The target was a bacterial glutaredoxin family protein.

Target sequence: MPDAVIVYSQEGCPPCGAVKEYLTRRGVPFVVKDIGRDVSARNEFLRKGFRGTPVVLVGDEAIVGFDRARIDRALLRQPRGEQAKTPVDIVW

Starting antibody Fv (heavy chain H: and light chain L:, each numbered sequentially): VH: QVQLQQSAAELARPGASVKMSCKASGYTFTDNGFHWVKQRPGQGLEWIGYIFPDLGIIEYNQNFKDKTTLTADKSSSTAYMQLNSLTSEDSAVYYCARDKGEITAAYWGQGTLVTVSA VL: DIVLTQSPASLAVSLGQRATISCRASESLSSGSDKYLNWFQQTPGQPPKLLIYGASKLQSGVPARFSGSGSGTDFSLNIHPMEEDDTAMYFCQQSKIMPLTFGGGTKLEIK

Co-folded model of the target and the binder:
Amino acid sequence: MPDAVIVYSQEGCPPCGAVKEYLTRRGVPFVVKDIGRDVSARNEFLRKGFRGTPVVLVGDEAIVGFDRARIDRALLRQPRGEQAKTPVDIVW
Amino acid sequence: QVQLQQSAAELARPGASVKMSCKASGYTFTDNGFHWVKQRPGQGLEWIGYIFPDLGIIEYNQNFKDKTTLTADKSSSTAYMQLNSLTSEDSAVYYCARDKGEITAAYWGQGTLVTVSA
Amino acid sequence: DIVLTQSPASLAVSLGQRATISCRASESLSSGSDKYLNWFQQTPGQPPKLLIYGASKLQSGVPARFSGSGSGTDFSLNIHPMEEDDTAMYFCQQSKIMPLTFGGGTKLEIK
Repeated sequence: MPDAVIVYSQEGCPPCGAVKEYLTRRGVPFVVKDIGRDVSARNEFLRKGFRGTPVVLVGDEAIVGFDRARIDRALLRQPRGEQAKTPVDIVW
Repeated sequence: QVQLQQSAAELARPGASVKMSCKASGYTFTDNGFHWVKQRPGQGLEWIGYIFPDLGIIEYNQNFKDKTTLTADKSSSTAYMQLNSLTSEDSAVYYCARDKGEITAAYWGQGTLVTVSA
Repeated sequence: DIVLTQSPASLAVSLGQRATISCRASESLSSGSDKYLNWFQQTPGQPPKLLIYGASKLQSGVPARFSGSGSGTDFSLNIHPMEEDDTAMYFCQQSKIMPLTFGGGTKLEIK
């Protein structure tokens, strides 16, 4: 199964809101990790070398800020379980 | 060795405000925040909030959100807490603590006593 | 908010014996290999002193007779051997989710 898209976020971060809105509008499932309130999320964030929000983590690729083109490209490289296209077979 | 020096005791009237300080010295990591903790006489510990200027994080216990304002001066390694609209329930010792990383309050000041009386 | 329940509320232990204090959390304090539970000691008129962090890691300058254990929702502080200087209040604290919360405290005395 593909890893969930992770958005490292915090309160008072307008581009964090923009990223979440974009992913929602595109129907992309994601997990929000609030580095302000969730200490385990903050420790994870800092250990990965990140120093500012948002960071969008797609598989192994970390995208700093709201970079739509990089997010879109990373999503196309993300495995989606089975193949991205499911053949429709009618068996009668 | 981290040392925390808190400002002197405050005697205040109901309805007033007080602002106390907490200066860290001896070891100054910029990646560490400050915690504030309330303790009324003979009672337990109540976490007020945390300020971490490097990430622009200020987190309040909801019970103190309207009572307190946390600020910091990163260049002097000093944290501040203002208590507003004082009542007798605010009479307590207020501790600051310096985080050693990963939200671990390792270094504590001596406390600032606030006494609210008519 | 994560609620921490300490037990017992009061404990008397003879010199040289073992003292054990429990802390139970309303939700897990584990995330991966990390455990977000700290122990503090407080003597009257003094600020809290960090003893144990990460459930079991001994803070610098704290005697080795203090130890911590546990995971998930159940944690313990052990003091062995009990010494006179250990008469104090002991608090657990969770540091996983803000607001950070303390247990109600355990008063430890020499029997």

All structures and binding effects here came from computational prediction, not measurement.

The first variant, H:Y50I/L:D34Q, was predicted to bind worse than the starting antibody. It removed an aromatic ring from CDR-H2 and a negative charge from CDR-L1. Neither antibody could be placed reliably on the target, so contacts offered no explanation, and the starting sequence remained the parent.

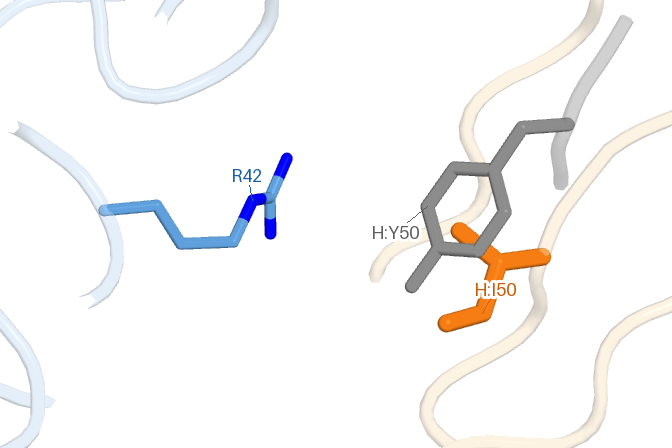
H:Y50I near target Arg42, with the old side chain in gray, the new one in orange and target residues in blue. Dashes in these pictures mark polar contacts in a single prediction; the description keeps to bonds found in a majority of the models.

With H:I103P, in CDR-H3, computed binding went up sharply. The antibody now had a credible position on the target, although H:Pro103 itself made no consistent contact. Proline restricts the backbone, so it may have favored a loop shape that suited this surface. This variant became the parent sequence.

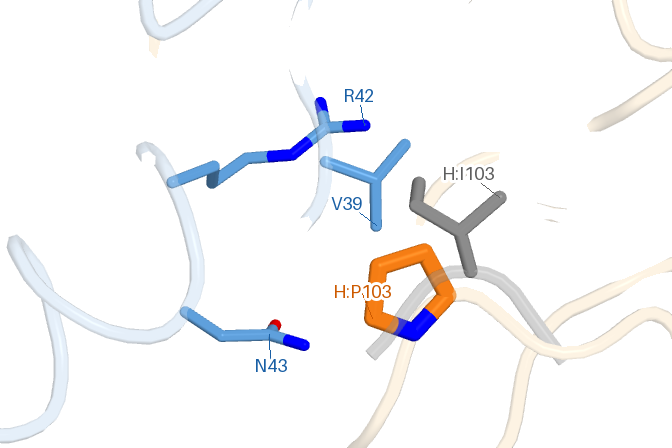
H:I103P with target Val39, Arg42 and Asn43.

H:E59A was predicted to impair binding. In CDR-H2, H:Glu59 had rested against target Gly36 and Arg37, while lying close to the like charge of target Asp34. Alanine removed that repulsion but only grazed Gly36. The lost contact apparently outweighed both this relief and a new contact between H:Phe52 and target Leu46, and glutamate stayed.

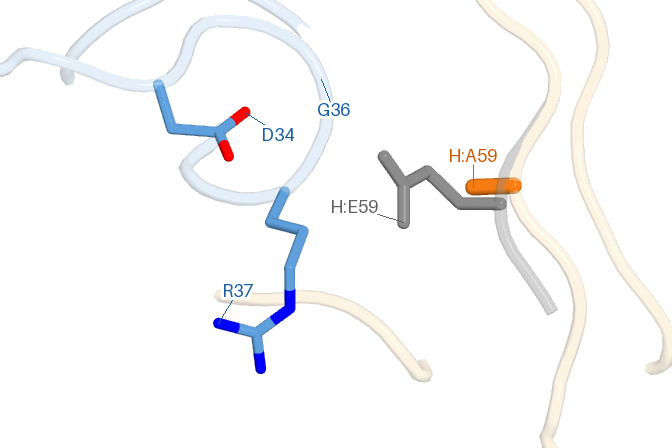
H:E59A with target Asp34, Gly36 and Arg37.

The CDR-L3 variant L:K96Y ranked lower and was dropped. L:Lys96 had formed a backbone-to-backbone hydrogen bond with target Val39, whereas tyrosine made no lasting contact. A salt bridge appeared between H:Asp31 and target Arg51 but evidently did not compensate. A side-chain change can thus cost a backbone bond, presumably by shifting how the loop sits.

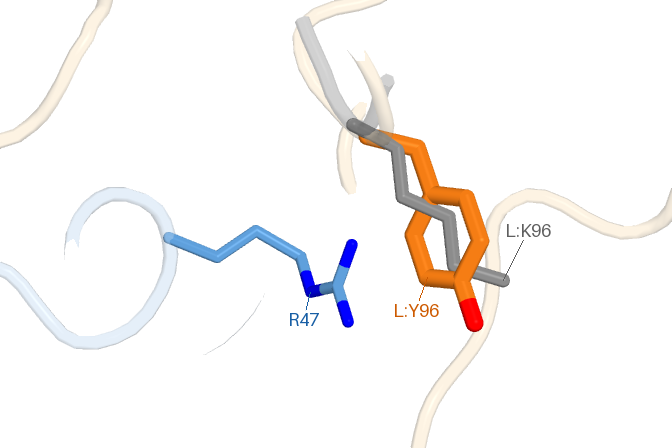
L:K96Y with target Arg47, the old binder overlaid on the new pose.

Computed binding also went down with the neighboring L:S95R. Serine had only brushed target Val39. Arginine formed a hydrogen bond to target Gln10, but with the antibody in a different pose, suggesting that the long, charged side chain fitted the earlier arrangement poorly. The parent sequence was kept.

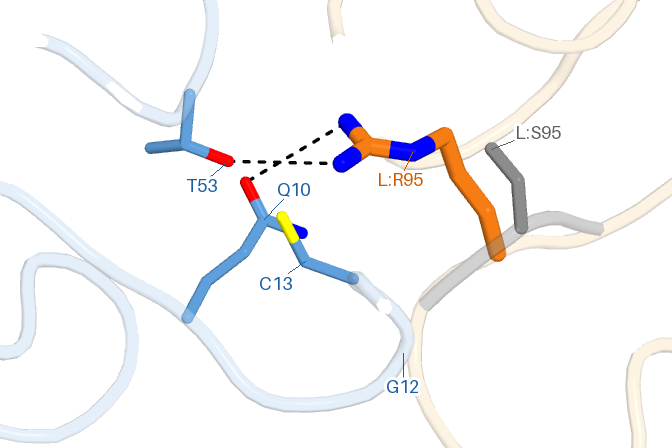
L:S95R with target Gln10, Gly12, Cys13 and Thr53, the old binder overlaid on the new pose.

H:P103I/L:I97Y was predicted to be severely damaging. In the parent, L:Ile97 of CDR-L3 had lain against target Asp38, while H:Pro103 had no regular partner. The variant lost any reliable placement and was discarded. Removing the proline was a plausible cause, but the tyrosine's share could not be separated.

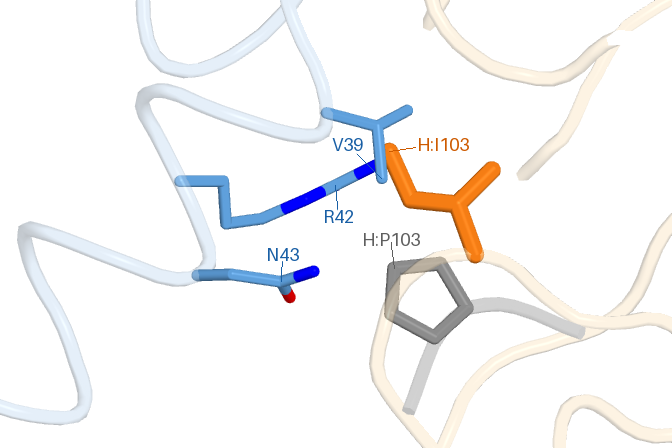
H:P103I with target Val39, Arg42 and Asn43, the variant overlaid on the earlier design's pose.

The pair H:F29S/L:S95N was predicted to improve binding. Neither phenylalanine nor serine at H:29, in CDR-H1, engaged the target consistently, and asparagine at L:95 skimmed target Val39 just as serine had. The contacts did not explain the gain, and both substitutions entered the parent sequence together.

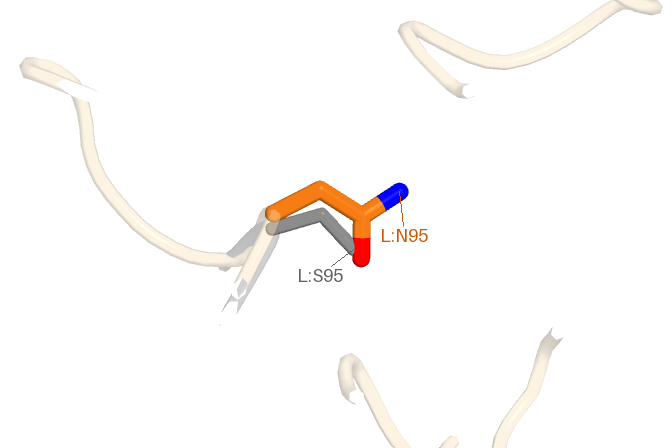
L:S95N, with no target residue close enough to be drawn.

H:L55Y, in CDR-H2, was predicted to bind worse. Tyrosine preserved the backbone hydrogen bond that leucine had made to target Gln10 and added contacts with target Leu46 and Arg51. However, H:Tyr50 lost its packing against target Arg42, and H:Glu102 lost its salt bridge to target Arg47. The larger ring seemed to gain local contact at the expense of the wider interface, so leucine was retained.

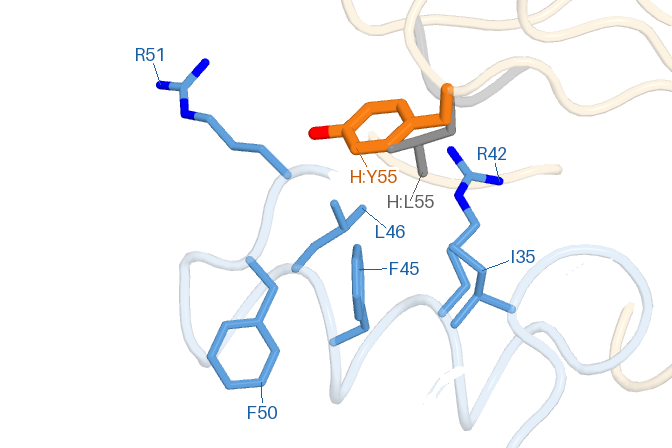
H:L55Y with target Ile35, Arg42, Phe45, Leu46, Phe50 and Arg51.

For H:I57E/L:Y36F, computed binding fell steeply. H:Ile57 in CDR-H2 had nestled against target Gly36 and Arg42. L:Tyr36 in CDR-L1 had covered target Val39 and Ser40 and hydrogen-bonded to Asn43. The variant, which had no dependable pose, put a charge at a packing position and removed a hydrogen-bonding hydroxyl. Either could have been responsible, and neither was kept.

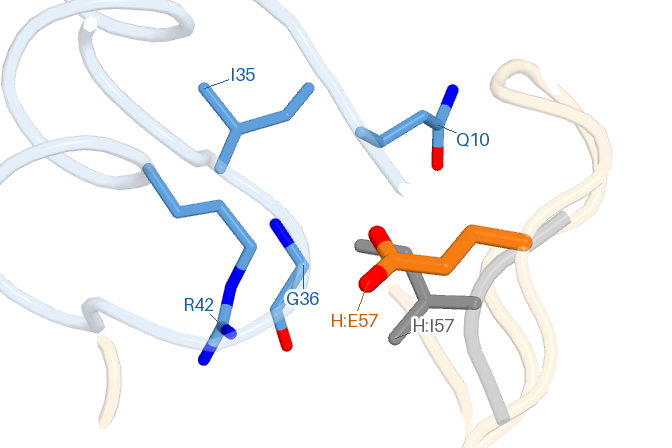
H:I57E with target Gln10, Ile35, Gly36 and Arg42.

H:P103I on its own ranked far lower. In this parent, proline sat against target Val39 and Arg42, and with isoleucine the antibody again could not be placed with confidence. This isolated the proline's importance: another hydrophobic side chain was not enough to replace it, and it stayed.

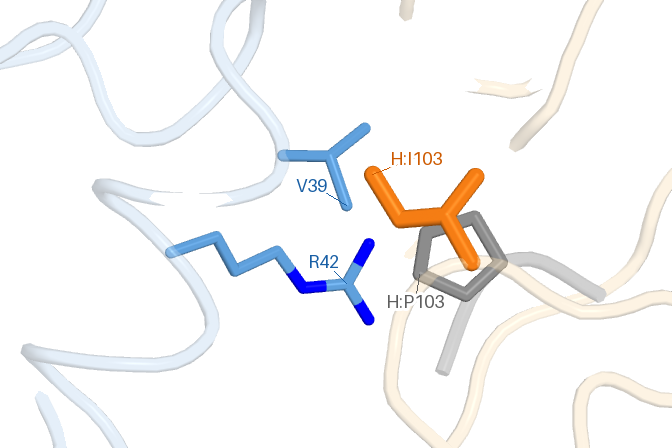
H:P103I with target Val39 and Arg42.

H:G33N, in CDR-H1, left computed binding essentially unchanged. Glycine had made no persistent contact, and asparagine just reached target Arg42. Elsewhere, H:Tyr50 gained a hydrogen bond to the backbone of target Gly36, while H:Leu55 and H:Ile57 met target Leu46 and Ile35, respectively. In exchange, H:Glu102 and L:Asp34 lost their salt bridges to target Arg47, and H:Pro103 left target Val39. Gains and losses apparently canceled, and the parent was unchanged.

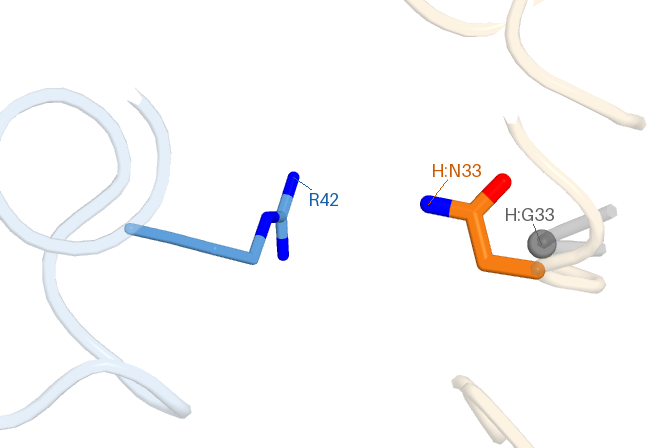
H:G33N with target Arg42.

The double substitution L:N95A/L:M98A, in CDR-L3, was predicted to be advantageous. Position 95 remained in marginal contact with target Val39. L:Ala98 kept methionine's packing and backbone-to-backbone hydrogen bond with target Arg37, and its backbone formed another bond to that residue. L:Lys96 gained a backbone bond with target Ser40, H:Tyr50 bonded to the backbone of target Gly36, and H:Ile57 reached target Ile35, although L:Ile97 left target Asp38. Smaller side chains may have let the backbones fit together more closely. Both alanines were carried forward.

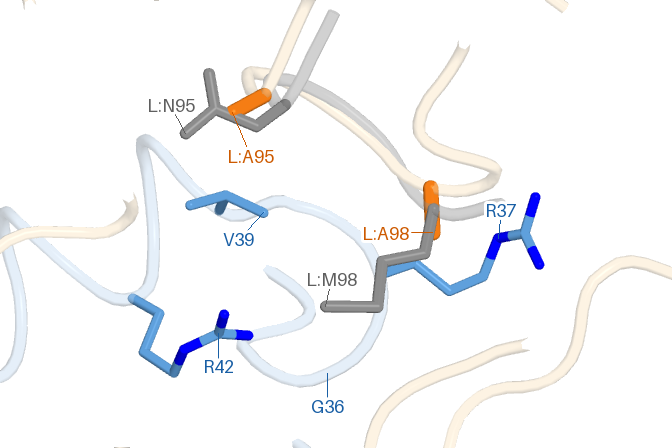
L:N95A/L:M98A with target Gly36, Arg37, Val39 and Arg42.

In this new parent, H:P103I was predicted to impair binding greatly. Proline had contacted target Val39, whereas isoleucine contacted Val39, Arg42 and Asn43. Target Arg42 also exchanged its contact with H:Leu55 for one with H:Ile57. These contacts did not account for so large a drop, which again suggested that proline acted through loop shape. It was retained.

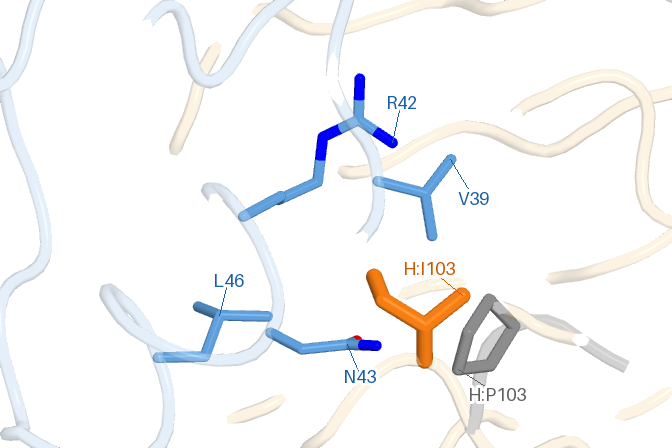
H:P103I with target Val39, Arg42, Asn43 and Leu46.

H:G33N, now alongside the two CDR-L3 alanines, ranked higher and was adopted. As before, asparagine lightly touched target Arg42 where glycine had had no stable partner. This time H:Phe52 gained contact with target Leu46, and the salt bridges were not lost. The substitution's value therefore appeared to depend on the surrounding sequence.

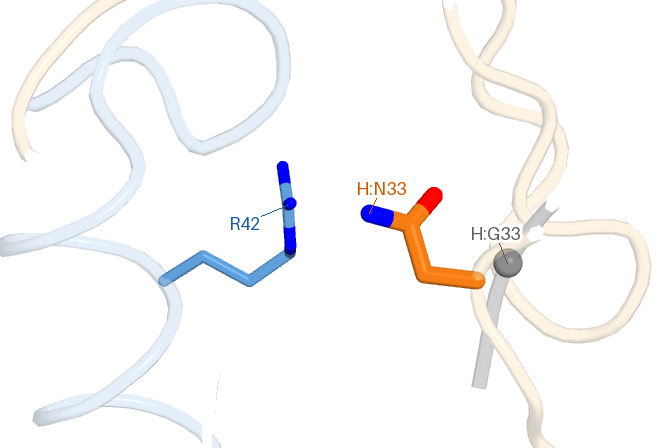
H:G33N with target Arg42.

H:E59I/L:A98M was predicted to bind worse. Isoleucine still lay against target Gly36 and Arg37 but lacked glutamate's hydrogen bond to the Arg37 backbone. Methionine kept the packing and backbone-to-backbone bond with Arg37 but lost alanine's additional bond. H:Tyr50 also lost its links to target Gly36 and Val39, and H:Glu102 its salt bridge to target Arg47. The lost polar contacts probably mattered, though neither substitution could be blamed individually, and both were rejected.

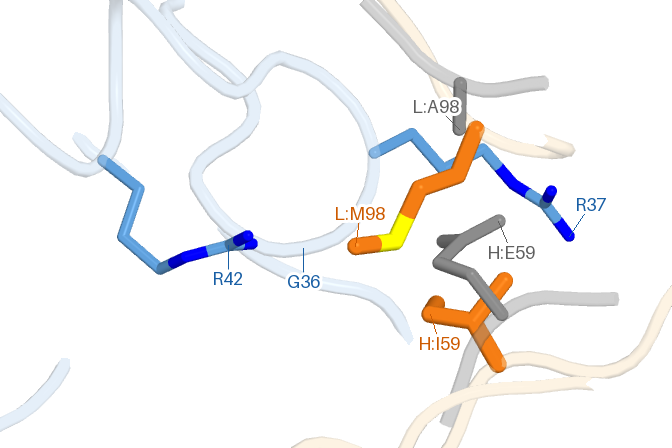
H:E59I/L:A98M with target Gly36, Arg37 and Arg42.

The best design overall carried H:F29S/H:G33N/H:I103P/L:S95A/L:M98A. It had a confidently modelled interface and was predicted to bind far better than the starting antibody.

Final sequence: VH: QVQLQQSAAELARPGASVKMSCKASGYTSTDNNFHWVKQRPGQGLEWIGYIFPDLGIIEYNQNFKDKTTLTADKSSSTAYMQLNSLTSEDSAVYYCARDKGEPTAAYWGQGTLVTVSA VL: DIVLTQSPASLAVSLGQRATISCRASESLSSGSDKYLNWFQQTPGQPPKLLIYGASKLQSGVPARFSGSGSGTDFSLNIHPMEEDDTAMYFCQQAKIAPLTFGGGTKLEIK

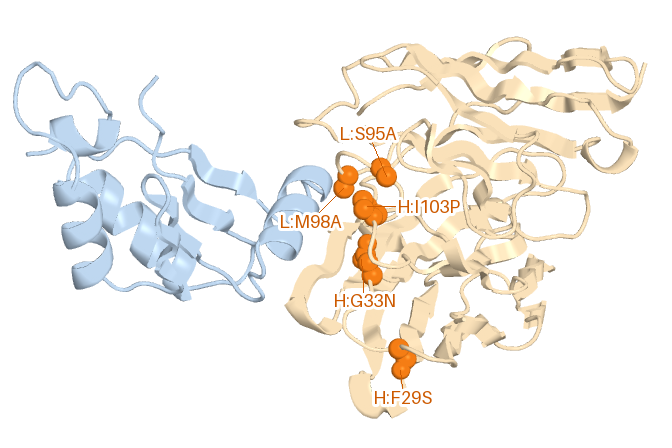
The whole final complex, with the target in pale blue, the binder in pale orange and side chains that differ from the start as orange spheres.

Overall, the predictions favored a binder that gripped the target's Ile35–Asp38 loop and the helix after it. Along the loop, they favored hydrophobic H:Ile57 against Ile35 and Gly36, and hydrogen bonds from H:Tyr50 and H:Glu59 to the target backbone. Target Arg37 was also held by L:Ile97 and the small L:Ala98, while the backbone of L:Lys96 bonded to target Val39 and Ser40.

On the helix, aromatic or aliphatic side chains at H:Tyr50, H:Phe52 and H:Leu55 surrounded target Arg42, the last two also covering Leu46. L:Tyr36 supplied a hydrogen bond to target Asn43, and the acidic H:Glu102 and L:Asp34 paired with target Arg47. The clearest preference was for proline at H:103, beside target Val39 and Asn43.

The predictions disfavored isoleucine at H:103, alanine at H:59, arginine at L:95, and tyrosine at H:55 or L:96. Extra contacts at one residue were a poor bargain when they came with a changed pose or the loss of backbone bonds and salt bridges elsewhere.